# Reshaping a minibinder against a PAS domain-containing protein

A tryptophan on one of the target's helices offers a broad aromatic face at a site that mixes leucines and phenylalanines with arginines and glutamates. The target is a PAS domain-containing protein from Thalassobaculum sp., possibly a single domain of it, and the binder is a helical miniprotein of 79 residues. All structures and binding outcomes here are computed predictions, not laboratory measurements.

Target sequence: MLDSERWRISIRPLHDGVPAFPGFESIVDLWNRKRGGRLLPSRRDFELWDLGHWAGHVNFSIRTDRGPRFSLYGSENARLFGKDLTGQFLCDHIVDDYRSEIVSFFEELSRQIAVGHISGQSVMLDRQWLSVETLVLPLGDDHLIANRFMHVINAAIGPWMGTPRGWLADPH

Starting binder: SLEKKLEEFKKRFEKLRADFSGSLKELIDEYNEAASAAASGSGGAEAAADAASYGKQIIKLLFWFIFFFFKILYEVFFN

Modelled complex:
């Protein structure tokens, strides 16, 4: 069971339609436009200027037997979590108790061809005081097999209070 | 004040530089992987097309950086 007081996981297969998650509407809309009529967009469909104010709040990863390996760790995420994890495996930086759940989560996203959502208190080593909401969008180099992920992170300092926000507000 | 404008510019420029640097690194890595696959024959025409696509994205990224640098400069100092 991945749903608890401290965090929640949702997995939404694409065959049930493109899911809606409050606060992530613009990035889900972008992802959906980039895939077009294909099952999945590819990593190449996303250029930095496409991301708008999400730039720096997005990580890209490659699926591996050891869980996702980051190909790009967003600059704002690196600042907030204290290090740039580009080239490193996500699960090497997860509190031990949660590693198998995280590996299973990403395997299910690939197996089901699904969008994932995780919210609650961060399980990252040395950053457990952060409240985190992460949307994971599947990507496929061939537009069919989910072999990469787009991780969209909305995090704040402090305890999880349901809906962290504010740091993504347009300053203009 | 000018001091506030300078600090805002430094903050926005550092974010722009960091985003550019990260994206450039990934694109170069992806380009090198595709080019290597094309040279070894393991990826064929698809690998060559991927390499060309990443090369074009690198060029676009350079123009994006230049464009947004001047956009930030204008917005902070000439708004």
């Amino acid at each position: 069971m991945l749903d608890s007081e401290r965090w929640r996981i949702s997995i939404r297969p694409l065959h049930d339609g493109v899911p809606a998650f409050p606060g992530f509407e613009s990035i889900v809309d972008l992802w959906n436009r980039k895939r077009g009529g294909r099952l999945l967009p590819s990593r190449r469909d996303f250029e930095l200027w496409d991301l708008g104010h999400w730039a720096g709040h997005v990580n890209f990863s490659i699926r591996t037997d050891r869980g996702p390996r980051f190909s790009l760790y967003g600059s704002e995420n690196a600042r907030l979590f204290g290090k740039d994890l580009t080239g490193q495996f996500l699960c090497d930086h997860i509190v031990d108790d949660y590693r198998s759940e995280i590996v299973s989560f990403f395997e299910e996203l690939s197996r089901q061809i699904a969008v994932g959502h995780i919210s609650g208190q961060s399980v990252m080593l040395d950053r457990q005081w952060l409240s985190v909401e992460t949307l994971v969008l599947p990507l496929g180099d061939d537009h069919l097999i989910a072999n990469r992920f787009m991780h969209v992170i909305n995090a704040a300092i402090g305890p999880w209070m349901g809906t962290p926000r504010g740091w993504l507000a347009d300053p203009h | 004040s000018l001091e506030k404008k300078l600090e805002e510019f430094k903050k926005r420029f550092e974010k722009l530089r960091a985003d550019f640097s990260g994206s450039l690194k990934e694109l170069i890595d992806e380009y090198n992987e595709a080019a290597s696959a094309a040279a070894s024959g393991s990826g064929g025409a698809e690998a060559a097309a991927d390499a060309a696509s990443y090369g074009k994205q690198i060029i676009k990224l350079l123009f994006w950086f230049i464009f947004f640098f001047f956009k930030i400069l204008y917005e902070v100092f000439f708004n």

Each step makes swaps in the working design, the best binder so far. Target residues are always marked as such, and all others are the binder's.

## 1. S23→P, L62→F, Y74→F

S23, on helix 1, grazes target L48 and L72, while L62 and Y74, on helix 2, have no lasting contact. Predicted affinity falls steeply, and no reliable pose emerges. Proline probably disrupts the helix, though the swaps are not separated.

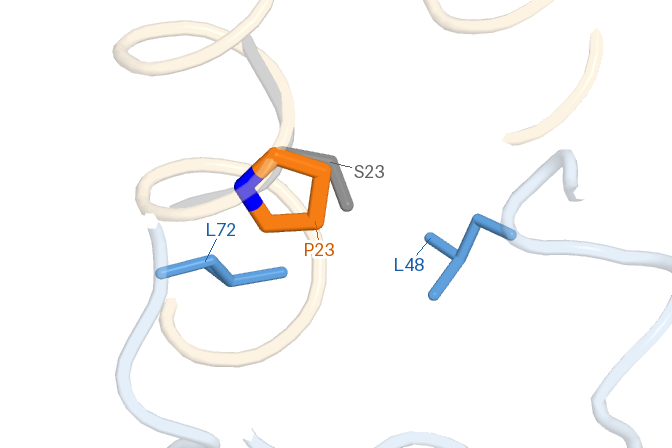
S23→P beside target L48 and L72, with the old side chain gray, the new one orange and target residues blue. Dashes in these pictures mark polar contacts in a single prediction; the discussion ignores those that don't recur across predictions.

## 2. K25→W, K60→L, E75→P

K25, on helix 1, brushes target T86. On helix 2, K60 forms a salt bridge with target E47 and rests on target W49, while E75 has no steady partner. The modelled effect is strongly unfavorable, leaving the binder's placement uncertain. Another helical proline is a plausible cause.

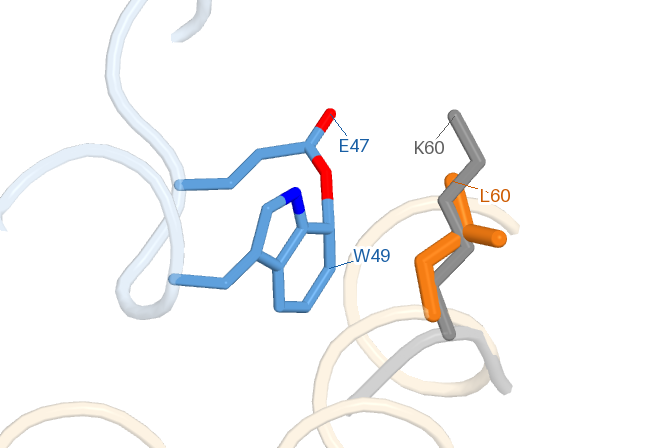
K60→L near target E47 and W49, overlaid on the earlier pose.

## 3. D19→N, E30→D, L61→I

On helix 1, D19 hydrogen-bonds to target S75 and E30 pairs with target R148. Both D19 and helix 2's L61 touch target L48. These swaps greatly weaken predicted affinity, and no dependable complex forms. Even conservative changes in charge, reach and branching may add up.

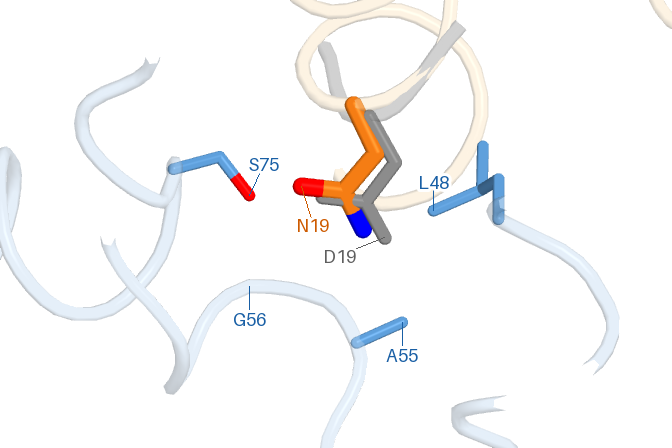
D19→N near target L48 and S75, overlaid on the earlier pose.

## 4. F20→M, S23→W

Both helix 1 residues skim target L48, and S23 also skims target L72. Predicted affinity rises, and both swaps enter the working design.

M20 remains peripheral, but W23 nestles against target R43, F46, E47, L48, L51, F60 and L72. Elsewhere, L16 and F68 gain contact with target W49. The large indole plausibly fills a mostly hydrophobic pocket that serine leaves empty, although M20 may contribute.

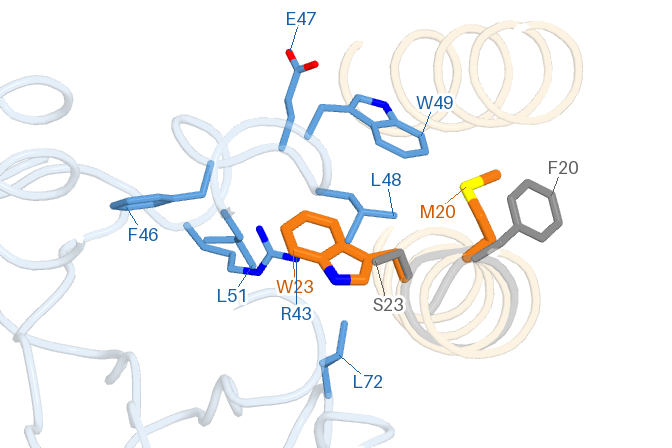
S23→W and F20→M among target R43, F46, L48, W49, L51 and L72.

## 5. D19→S, K25→A, D50→A

D19 touches target L48 and A55 and bonds to target S75. K25 lies against target T86, and D50, on helix 2, pairs with target R44. The computed effect on binding is unfavorable. S19 and A50 hardly reach their partners and A25 loses contact, suggesting that these side chains are too short.

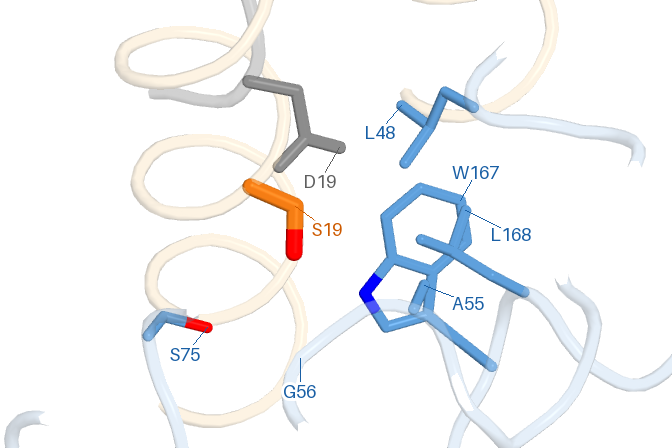
D19→S beside target L48, A55 and S75.

## 6. D19→S, E26→I

D19 still bonds to target S75. E26, on helix 1, makes a salt bridge to target R43, hydrogen-bonds to target S71 and touches target L72. The pair sharply weakens expected affinity, with no trustworthy pose. Lost polar contacts and isoleucine's helix-unfriendly branching could both matter.

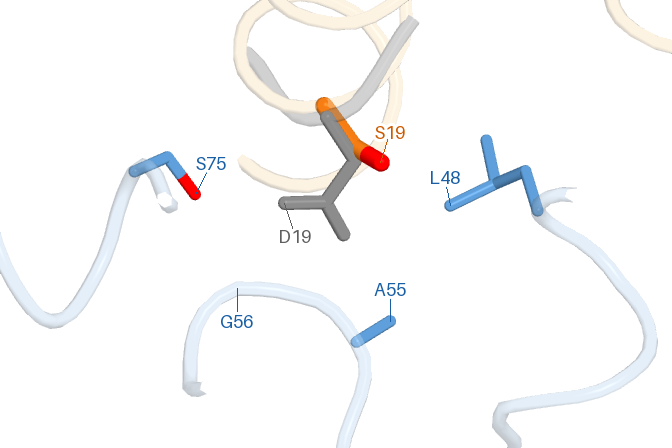
D19→S near target L48, A55 and S75, overlaid on the earlier pose.

## 7. D50→W

D50 holds a salt bridge with target R44. Modelled affinity rises, so W50 joins the working design.

The new ring lies against target R44 and D141. Meanwhile, K15 gains a salt bridge with target E76, and Q57 bonds to the backbone of target R44. Aromatic rings pair well with arginine, which may more than repay the lost charge pair.

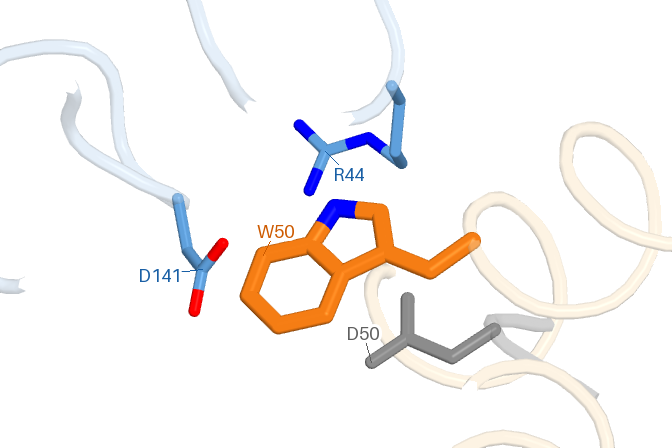
D50→W beside target R44 and D141.

## 8. L27→R, E30→Q, Y54→E

L27, on helix 1, grazes target R43, E30 pairs with target R148, and Y54, on helix 2, leans on target R44. The predicted effect is strongly unfavorable.

E54 gains a salt bridge to target R44, but W50 loses its contact there and Q30 scarcely reaches target R148. R27 also puts positive charge beside target R43 and R44. Repulsion and lost contacts probably outweigh the new bridge.

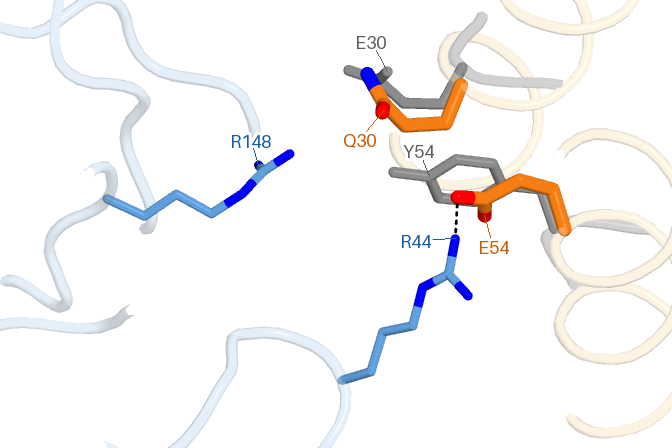
Y54→E and E30→Q near target R44 and R148, with the old binder overlaid on the new pose.

## 9. E26→W, Y54→F, Q57→L

E26 contacts target R43, S71 and L72, and Y54 meets target R44. Q57, on helix 2, bonds to that arginine's backbone and touches target E47. Together, the swaps greatly weaken computed affinity.

The binder shifts: W26 keeps only target R43, F54 loses contact, and L57 just brushes target E47. Tryptophan may be too bulky here, and leucine cannot replace glutamine's hydrogen bond.

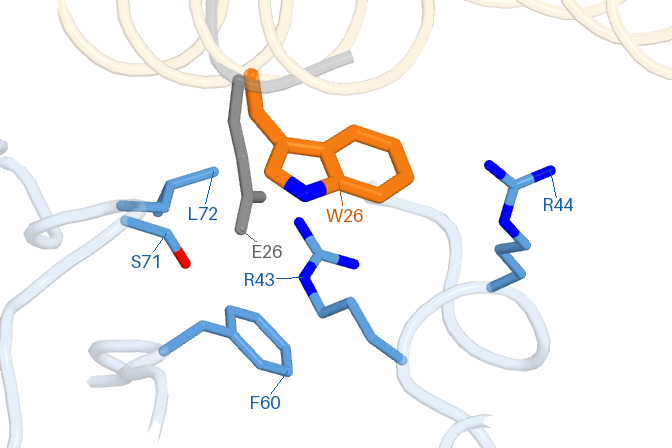
E26→W among target R43, S71 and L72.

## 10. K60→L

K60 forms a salt bridge with target E47. Predicted affinity stays about level, and the working design keeps lysine. L60 hardly reaches target E47, so the bridge seems dispensable. This hints that the other swaps drive the loss in step 2, though the background differs.

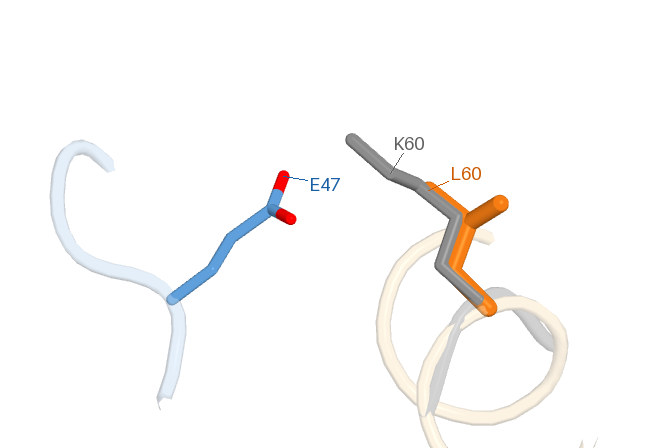
K60→L beside target E47.

## 11. W23→P

W23 occupies the pocket around target F46, L48, L51, F60 and L72. The modelled effect is severely unfavorable, with no credible pose. This single swap shows the position's importance, though it cannot separate losing the ring from distorting the helix.

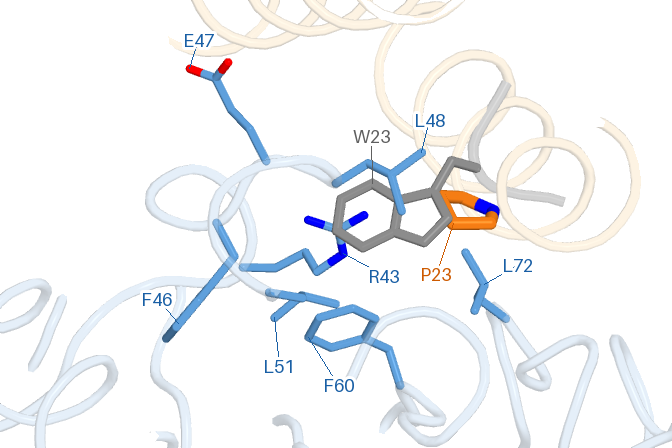
W23→P among target F46, L48, L51, F60 and L72, overlaid on the earlier pose.

## 12. W23→P, E26→F

W23 fills its pocket, and E26, a turn away, meets target R43, S71 and L72. The swaps sharply weaken predicted affinity, and the pose is again unresolved. A nearby aromatic ring apparently cannot compensate for proline at 23.

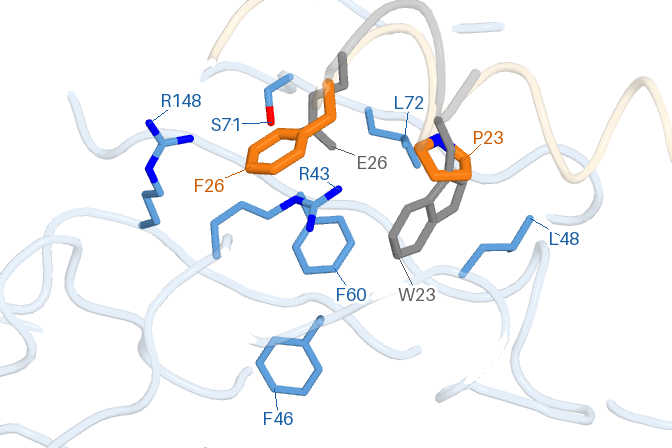
W23→P and E26→F near target R43, F46, L48, S71 and L72, overlaid on the earlier pose.

## 13. K15→A, E26→L, F67→Y

K15, on helix 1, pairs with target E76, and E26 with target R43. F67, on helix 2, has no steady contact. Expected affinity rises, and all three swaps are carried forward.

In a shifted pose, the A15 backbone bonds to target S75, L26 lies against target R43, S71 and L72, and Y67 reaches target W49. D19 leaves target L48 and adds a bond to the backbone of target S75. Leucine may fit this helical position better than isoleucine or an aromatic, but no swap at 26 is tested alone.

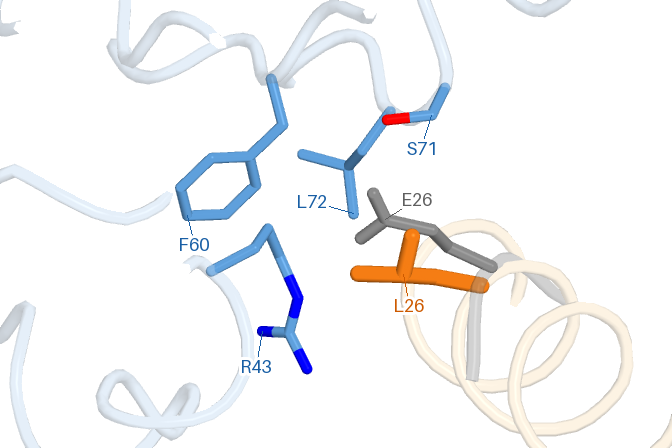
E26→L among target R43, F60, S71 and L72.

## 14. R17→K, L61→A

R17, on helix 1, has no stable partner, and L61 only grazes target L48. The predicted effect is unfavorable.

Neither new residue holds a contact. R12 and A15 reach target W167, but A15 loses target S75 and W23 loses target L51. The swapped residues' own contacts explain little, so the effect may be indirect.

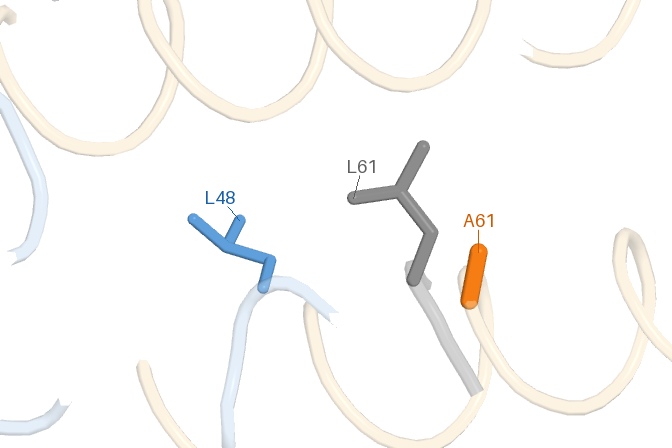
L61→A beside target L48.

## 15. D19→T, E30→Q, Y67→F

D19 bonds to both the side chain and backbone of target S75, E30 now pairs with target R43, and Y67 rests on target W49. This combination greatly weakens modelled affinity.

T19 touches target L48 but lacks the backbone bond, Q30 trades the salt bridge for a hydrogen bond, and F67 loses contact. Removing two negative charges near an arginine-rich surface may account for part of the loss.

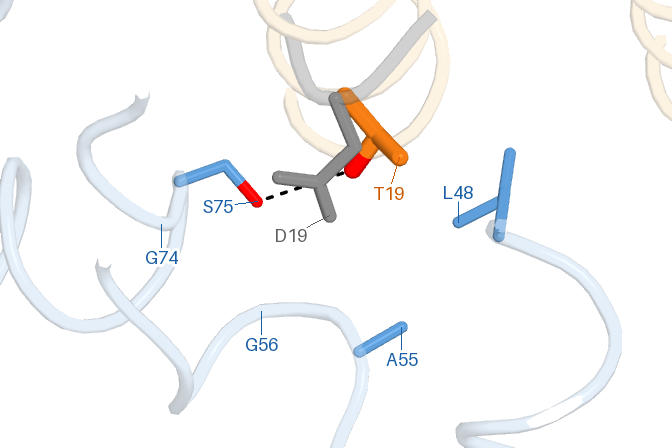
D19→T near target L48, G74 and S75.

## 16. K11→D, W23→I

K11, on helix 1, sits near the like charge of target R79, and W23 fills its pocket. Predicted affinity falls steeply. D11 makes no steady contact, and I23 reaches only target L48 and L72. The underfilled pocket probably costs more than any relief from repulsion.

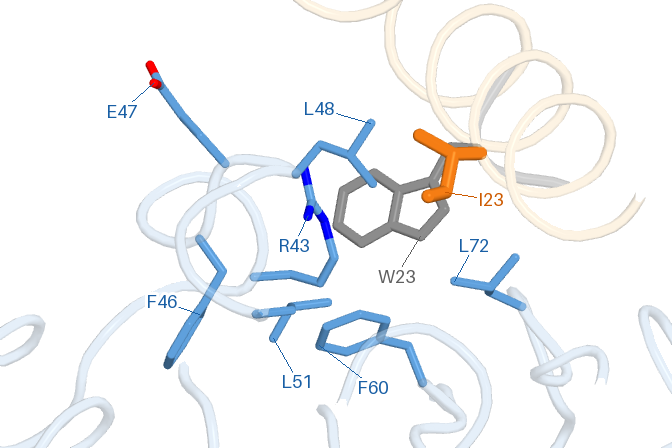
W23→I among target F46, L48, L51, F60 and L72.

## The resulting design

The best design comes from step 13 and carries K15→A, F20→M, S23→W, E26→L, D50→W and F67→Y. It is predicted to bind far better than the start, with a confidently modelled interface.

Final binder: SLEKKLEEFKKRFEALRADMSGWLKLLIDEYNEAASAAASGSGGAEAAAWAASYGKQIIKLLFWFIYFFFKILYEVFFN

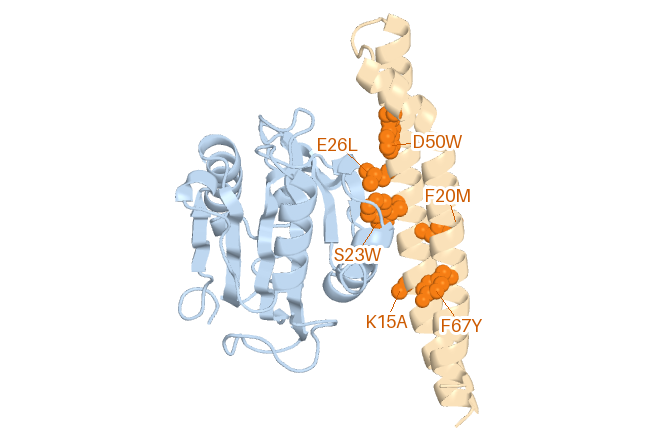
The final complex, with the target pale blue, the binder pale orange and side chains that differ from the start as orange spheres.

## What this target wants

The predictions favor tryptophan at binder position 23, filling the pocket formed by target F46, L48, L51, F60 and L72. They also prefer tryptophan to aspartate at 50, against target R44. Single swaps support both choices.

Less directly, they favor aspartate at 19 for hydrogen bonds to target S75, leucine at 26 for packing, and glutamine at 57 for a bond to target E47. In the final model, E30 and E33 pair with target R43 and R148, while the aromatic W64, Y67 and F68 gather around target W49.

The predictions argue against helical prolines, a smaller residue at 23, positive charge near target R43 and R44, and stripping away polar contacts without gaining others in return.